Client: The target is a MIP18 family-like domain-containing protein from Lactobacillaceae.

Its sequence: MLREAAKLSKTETAVMTALADVIDPELGIDMVNLGLIYNVTVVDGHCDIAMTLTTMGCPLGNMLDDAITEAALSVDGVTECDIHLVWEPAWNMGMMTRYAKVALGIHE

The starting antibody Fv: VH: QVQLQQSGDDLVKPGASVKLSCKASGYDFLYSAIDWIKQRPGQGLEWIGRILPLEGFTYYNEIFKGKATLTVDISSSTAYIQLSSLSSEDSAVYFCARYIITKRALAYWGQGTSVTVSS VL: DIQMTQSPASLSASVGETVTITCRTSGDIKNHLAWYQQKQGKSPQLLVYNANKLADGVPSRFSGSGSVTQYTLKISSLQPEDFGNYYCQHSDLDSSTFGGGTKVEIK

This is the structural model for those sequences.
Amino acid sequence: MLREAAKLSKTETAVMTALADVIDPELGIDMVNLGLIYNVTVVDGHCDIAMTLTTMGCPLGNMLDDAITEAALSVDGVTECDIHLVWEPAWNMGMMTRYAKVALGIHE
Amino acid sequence: QVQLQQSGDDLVKPGASVKLSCKASGYDFLYSAIDWIKQRPGQGLEWIGRILPLEGFTYYNEIFKGKATLTVDISSSTAYIQLSSLSSEDSAVYFCARYIITKRALAYWGQGTSVTVSS
Amino acid sequence: DIQMTQSPASLSASVGETVTITCRTSGDIKNHLAWYQQKQGKSPQLLVYNANKLADGVPSRFSGSGSVTQYTLKISSLQPEDFGNYYCQHSDLDSSTFGGGTKVEIK
Repeated sequence: MLREAAKLSKTETAVMTALADVIDPELGIDMVNLGLIYNVTVVDGHCDIAMTLTTMGCPLGNMLDDAITEAALSVDGVTECDIHLVWEPAWNMGMMTRYAKVALGIHE
Repeated sequence: QVQLQQSGDDLVKPGASVKLSCKASGYDFLYSAIDWIKQRPGQGLEWIGRILPLEGFTYYNEIFKGKATLTVDISSSTAYIQLSSLSSEDSAVYFCARYIITKRALAYWGQGTSVTVSS
Repeated sequence: DIQMTQSPASLSASVGETVTITCRTSGDIKNHLAWYQQKQGKSPQLLVYNANKLADGVPSRFSGSGSVTQYTLKISSLQPEDFGNYYCQHSDLDSSTFGGGTKVEIK
């Protein structure tokens, strides 16, 4: 989940919204609600996405690169997209949204 | 099941304001986009505007600036349109619809709310 | 600032015929065009997005084509349930415009 102090720009907000169309095929939940998108920035049409993978999602990373890139490029004002896999902080189930936890049957 | 449930029909007086609601369920409201569309009796579709709930950014058709105000309540997964200074030209059915950015299209529509401005 | 001209305004056809509806734009919209069907008294339903992509659950007799400034919706083998109004729409993140609509009546 992207967190501020920093408010997303109009274009960055649209990219985050578009990334919610990208579904993890194993879990059936989108990348944003799973908490896998750590940061989105757009500068002069160049979109940089910092994201991670779950422990079990290692082979899925290559399969998702094209879908994430396509979603970002669908946003007006985005002409290039780079995906940066990061491992800090390590992903955990607390990073999922309430929507994702309910959909997966996870109790708190 | 994606659903957009709109508020009931309204009969209002000229010069008044009305606020219509669109409650979303079956998908993630926060990371979505909601459009509002006007249709006068026997006429075509007019796009009013769009709101992105995550940051509250709005986009308006120029002819509806000053007439329509789009807001959301994230905690209730509800989008609103407020129409001000109502006149007979505002009598119409108002639809909310989920805009899918990657498709550039309105994939899911509410049932519509009829607003009648009495003379 | 894109203007949309949809034609014809109405047409009548028999079951089994093929009909086409055209949407012309004032500038290149880069295939950012959708088609909708609206039956009397109902909400519109998405048929085609991105000019030529069929929406989920839409029968294959519907197809979209075109590019740049001219786009077409084709209904092959018209069925009784296809009666209604059809609208094209150009949409980008910050703007959207509907065509004027086409009424399709069954002879």

Consultant: All the structures and binding effects we discuss are computed, not measured.

Client: Numbering each chain sequentially, what happens with VH Y31H, L52A and E55L?

Consultant: Predicted binding is much weaker. In the starting design, our parent until a variant beats it, VH Tyr31 rests against target Met1 and Val32, VH Leu52 covers target Thr13 and Ala14, and VH Glu55 hydrogen-bonds to the target's Leu8 backbone. The variant cannot be placed reliably, so which mutation matters is unclear.

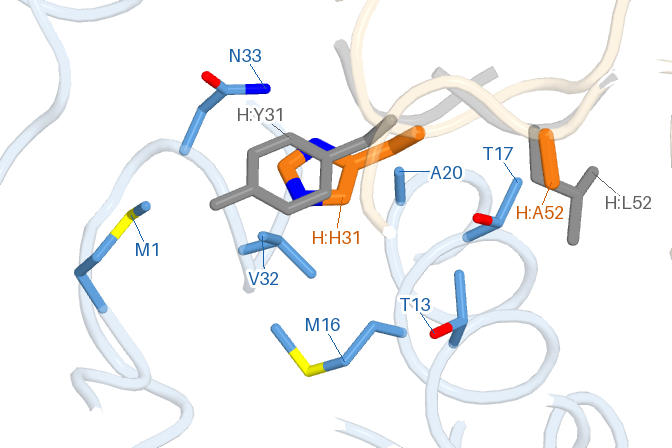
VH Y31H and L52A laid onto the parent's pose, with old side chains gray, new ones orange and target residues, including Met1, Thr13 and Val32, blue. Dashes in these pictures mark polar contacts in a single prediction; the description keeps to bonds found in a majority of the models.

Client: What about VH Y99F?

Consultant: It is predicted to be neutral, so the parent stays. With or without its hydroxyl, this CDR-H3 ring makes no lasting contact with the target.

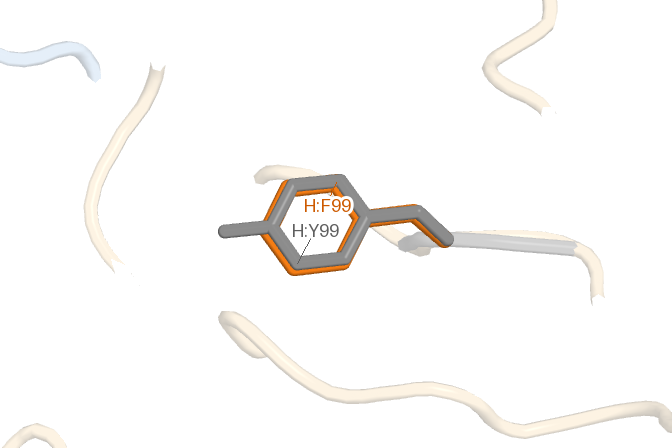
VH Y99F, with no target residue near enough to draw.

Client: And VH F57D and R104K with VL H32K?

Consultant: This variant comes out ahead in the prediction and becomes the parent. VH Lys104 keeps the arginine's hydrogen bond to the target's Ser74 backbone and adds a salt bridge to target Asp76. VL Lys32 pairs with that aspartate too, where histidine had no steady contact. VH Phe57 lay against target Ser9, Lys10 and Thr13; the aspartate keeps touching Lys10 and hydrogen-bonds to Thr13. Positive charge around Asp76 plausibly helps, but no mutation can be credited separately.

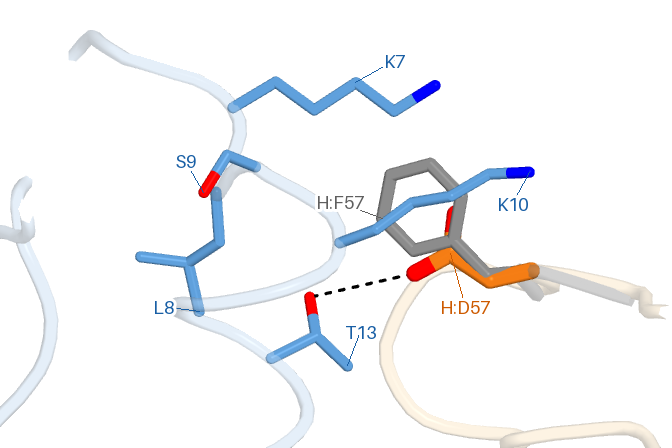
VH F57D beside target Ser9, Lys10 and Thr13.

Client: How do VH L52Y, I100N and K104R fare?

Consultant: They are predicted to be strongly deleterious, with no dependable model of the complex. Tyrosine may be too bulky where VH Leu52 meets target Thr13 and Ala14. However, the variant also replaces VH Ile100, which grazes target Asp21, and the lysine paired with target Asp76, so the cause is uncertain.

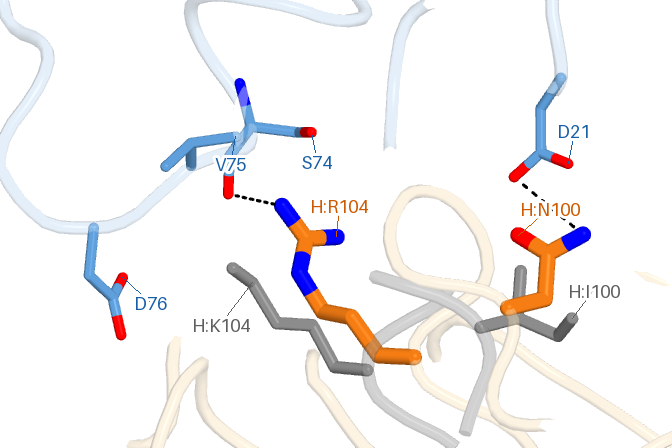
VH K104R and I100N with target Asp21, Ser74 and Asp76.

Client: What does VH L52V do alone?

Consultant: It falls far behind in the prediction. Leucine touches both Thr13 and Ala14 on a target helix, whereas the shorter valine reaches only Thr13. VH Asp57 also loses its hydrogen bond to that threonine, though VH Leu54 gains contact with target Met16. Being hydrophobic is apparently not enough here: leucine's reach and shape seem to matter.

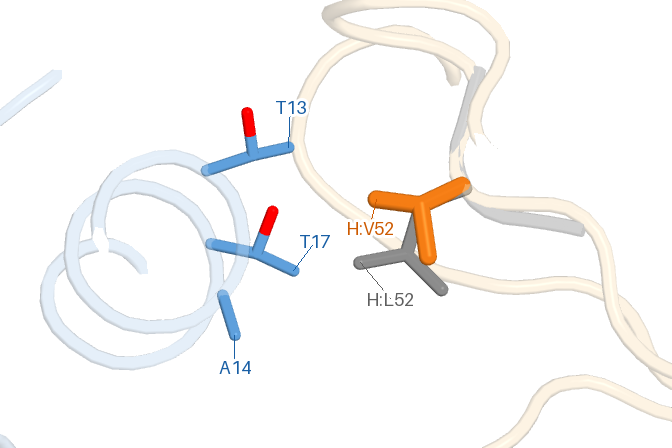
VH L52V facing target Thr13, Ala14 and Thr17.

Client: What about VH Y27S, Y31E and D57E?

Consultant: Predicted binding is far weaker, and the variant has no trustworthy pose. It removes the rings of VH Tyr27, which brushes target Tyr99, and VH Tyr31, which meets target Met1 and Val32. It also lengthens the acid bonded to target Thr13. A glutamate may suit those nonpolar neighbours of VH Tyr31 poorly, but that is only an inference.

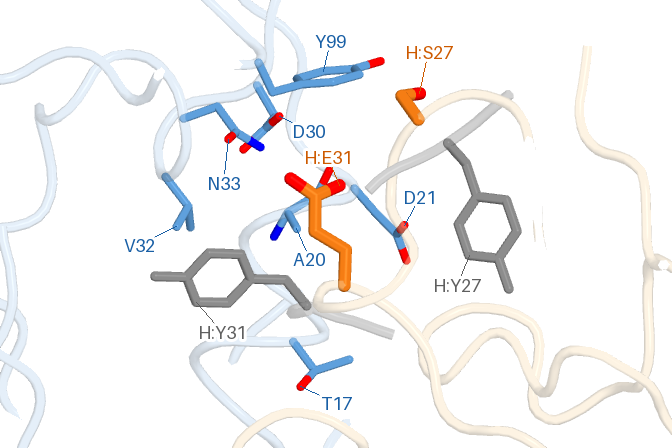
VH Y31E and Y27S laid onto the parent's pose, near target Val32, Asn33 and Tyr99.

Client: And VH D28G?

Consultant: This mutation is predicted to be beneficial and is carried forward. The aspartate hydrogen-bonded to target Asn33, while glycine only skims Asn33 and the target's Tyr99. Elsewhere, VH Asp57 loses its bond to target Thr13, and VH Lys104 its salt bridge. These losses don't explain the gain; perhaps CDR-H1 benefits from glycine's flexibility or from shedding a charge.

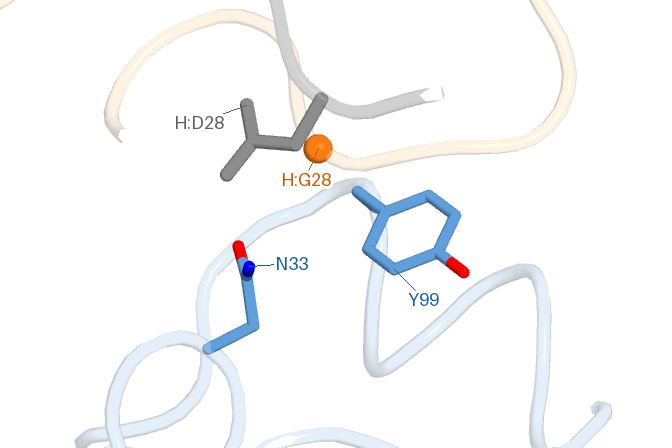
VH D28G next to target Asn33 and Tyr99.

Client: What comes of VH P53A, E55K and G56A?

Consultant: Predicted binding is stronger, making this the new parent. VH Lys55 retains the glutamate's contacts with target Leu8 and Thr13, including the Leu8 backbone hydrogen bond, but lies along target Ala5 and Ala6 instead of Lys7. VH Leu54 now reaches target Ala5, and the VH Lys104 salt bridge returns. Lysine's long hydrocarbon stem may suit those small nonpolar residues. Neither new VH alanine steadily touches the target, though either could contribute by reshaping the loop.

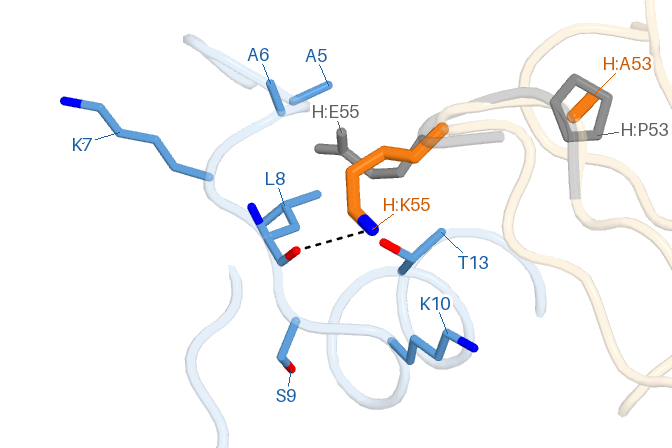
VH E55K and P53A with target Ala5, Ala6, Leu8 and Thr13.

Client: How about VH Y27F and R98Y with VL L93I?

Consultant: The prediction puts them level with the parent, which is kept. Either ring at VH 27 only brushes target Tyr99, and VH 98 gives up just a faint contact with target Asp21. VL Ile93 sits against target Ala14 and Asp76 as leucine does, although the backbone hydrogen bond to Asp76 disappears.

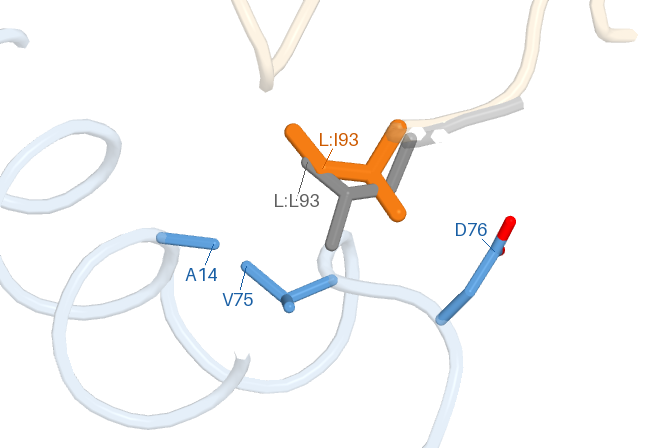
VL L93I by target Ala14, Val75 and Asp76.

Client: And VH Y31L, A33D and Y59N?

Consultant: That combination comes out far behind in the prediction and docks differently. In the parent, VH Tyr31 now leans on target Met16 and Val32, VH Ala33 grazes target Thr17, and VH Tyr59 lies against target Lys10. In the variant, the leucine hardly reaches target Val32 and Thr97, while the aspartate forms a salt bridge and the asparagine a hydrogen bond with target Arg98. These polar links apparently cannot replace the original fit.

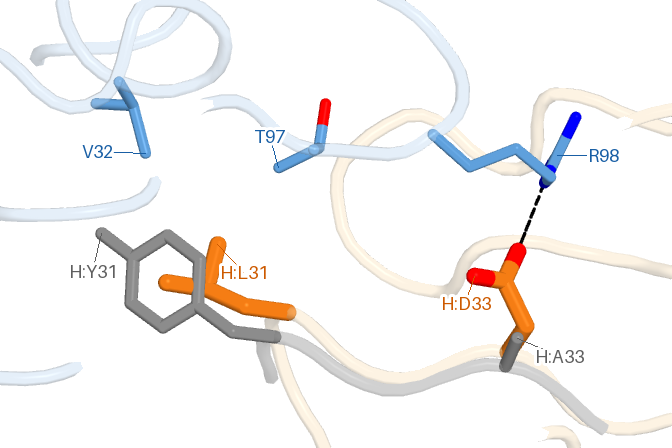
VH Y31L and A33D, with the parent laid onto the new pose, near target Val32, Thr97 and Arg98.

Client: What happens with VH G28S, D57F and A107V?

Consultant: Predicted binding is much weaker. VH Ser28 hydrogen-bonds to target Asn33 and touches target Tyr99, VH Phe57 spreads over target Ser9, Lys10 and Thr13, and VH 107 still has no steady contact. Meanwhile VH Tyr31 loses target Met16, and VH Leu54 loses target Ala5. Those nonpolar losses may outweigh the added contacts.

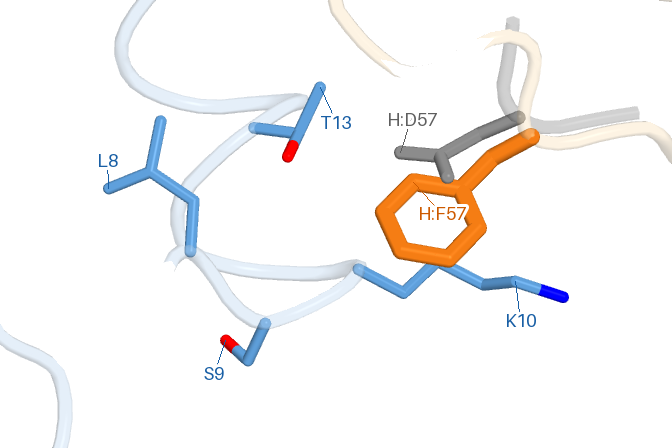
VH D57F alongside target Ser9, Lys10 and Thr13.

Client: What is the effect of VL D92F?

Consultant: It is predicted to be neutral and is not kept. The aspartate sits against target Asp76, like charge beside like charge. Phenylalanine removes that pairing but scarcely touches Asp76, so either the repulsion costs little or lost contact offsets the relief.

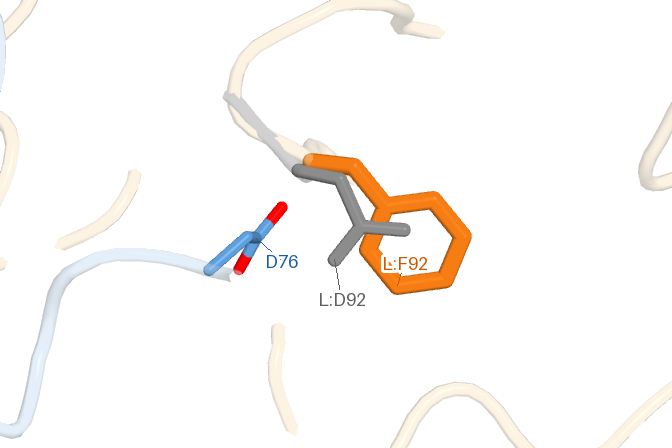
VL D92F near target Asp76.

Client: And VH Y31T, L52D and K55L?

Consultant: Together they are predicted to be highly deleterious, leaving no reliable pose to inspect. The variant removes the ring on target Met16 and Val32, puts a charge where leucine covers target Thr13 and Ala14, and drops the amine beside the target's Leu8 backbone. Any of these could contribute.

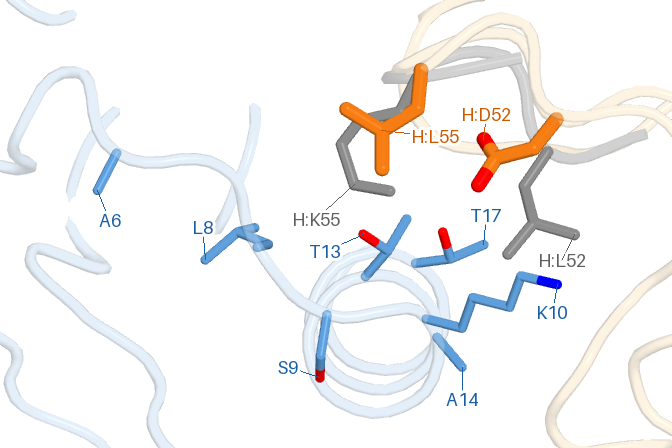
VH K55L and L52D with target Leu8, Thr13 and Ala14.

Client: How do VH G28N and K55R do with VL N31K?

Consultant: They land far behind the parent in the prediction. VH Asn28 hydrogen-bonds to target Asn33, which glycine only skims. VH Arg55 adds a hydrogen bond to the target's Ser9 backbone but leaves target Ala6, and VL 31 has no steady contact either way. VH Tyr31 shifts from target Met16 to Ala20. That shift may matter, but the contacts don't clearly explain so large a drop.

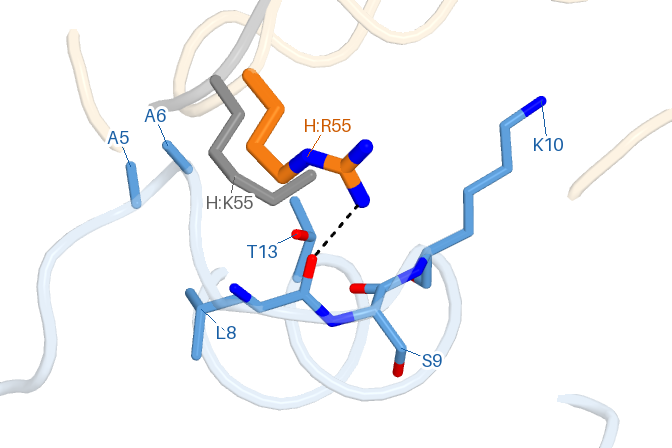
VH K55R beside target Ala5, Ala6, Leu8 and Ser9.

Client: What about VL D92Y?

Consultant: Predicted binding is essentially unchanged, so the aspartate stays. Tyrosine keeps contact with target Asp76 while removing the like charge. Taken with the phenylalanine result, this suggests that the apparent repulsion matters little.

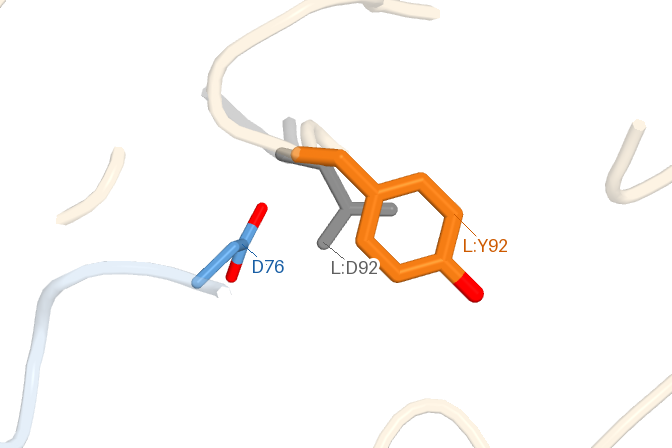
VL D92Y next to target Asp76.

Client: And VH A56G, K103Q and K104R?

Consultant: This variant is about even with the parent in the prediction and is not adopted. VH 56 and 103 make no persistent target contact before or after. VH Arg104 keeps the hydrogen bond to the target's Ser74 backbone and trades the salt bridge with target Asp76 for packing against Ser74. That particular bridge therefore seems dispensable here.

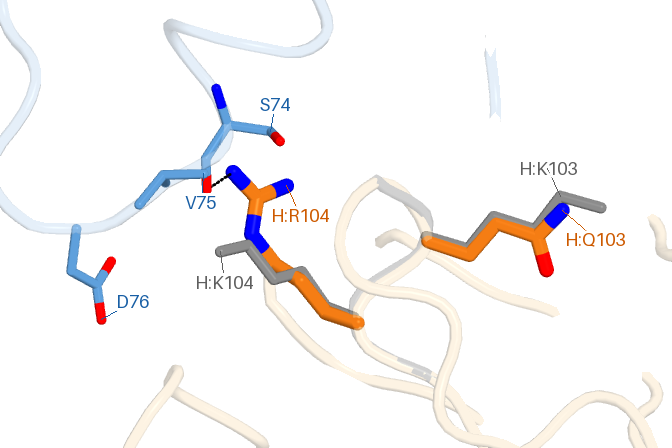
VH K104R and K103Q with target Ser74, Val75 and Asp76.

Client: What do VH L54T, Y59G and I101L give?

Consultant: Weaker predicted binding. VH Thr54 only grazes target Ala5 and Thr13, where leucine sat firmly, and VH Gly59 loses the tyrosine's contact with target Lys10. VH Leu101 keeps isoleucine's contacts with target Ala14, Thr17 and Ala18 and adds Val75, while VL Asp94 gains a salt bridge to target Lys10. The thinner CDR-H2 packing probably outweighs those gains, especially as VH Leu52 also slips off target Ala14.

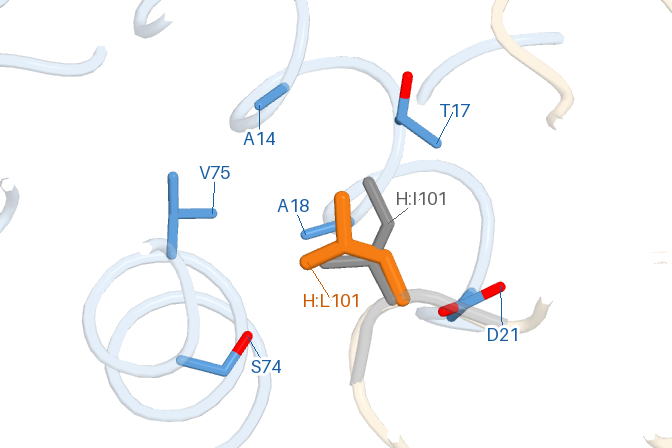
VH I101L among target Ala14, Thr17, Ala18 and Val75.

Client: Which design is best overall?

Consultant: The one carrying VH D28G, P53A, E55K, G56A, F57D and R104K with VL H32K. Its predicted binding is much stronger than the starting design's, and its interface is modelled with confidence.

Its sequence: VH: QVQLQQSGDDLVKPGASVKLSCKASGYGFLYSAIDWIKQRPGQGLEWIGRILALKADTYYNEIFKGKATLTVDISSSTAYIQLSSLSSEDSAVYFCARYIITKKALAYWGQGTSVTVSS VL: DIQMTQSPASLSASVGETVTITCRTSGDIKNKLAWYQQKQGKSPQLLVYNANKLADGVPSRFSGSGSVTQYTLKISSLQPEDFGNYYCQHSDLDSSTFGGGTKVEIK

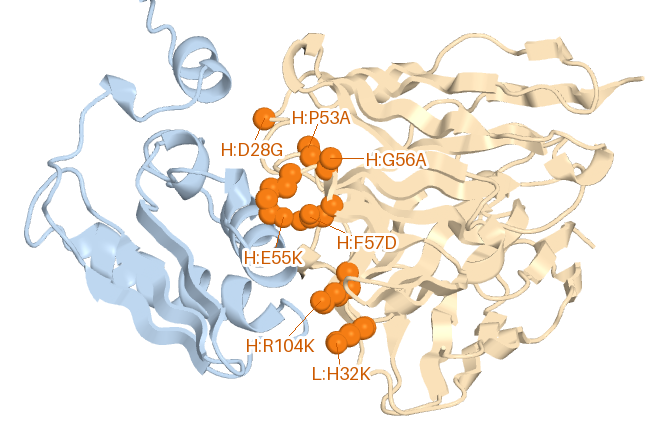
The whole final complex, with the target pale blue, the binder pale orange and side chains that differ from the start as orange spheres.

Client: So what does this target want from a binder?

Consultant: The predictions favor closely fitted nonpolar side chains along the target helix from Thr13 to Ala18. The clearest case is leucine at VH 52, where even valine is costly. VH Leu54 and Ile101 extend that surface, and VH Thr102 hydrogen-bonds to target Asp21. Tyrosines at VH 31 and 59 cover target Met16 and Val32, and Lys10, respectively; both look worth keeping, though they are only ever replaced alongside other mutations.

Around that core, the favored design has VH Lys55 reaching the target's Leu8 backbone, VH Asp57 beside target Lys10, and VH Lys104 and VL Lys32 at target Asp76, all introduced in combinations. Glycine is favored over aspartate at VH 28. Arginine appears tolerable at VH 104, as do aromatic rings at VL 92.

The predictions argue against shortening VH Leu52, stripping large side chains from the contact surface, or pursuing extra hydrogen bonds at the edge: each side chain at VH 28 that bonds to target Asn33 belongs to a design that trails the glycine-bearing one it is compared with.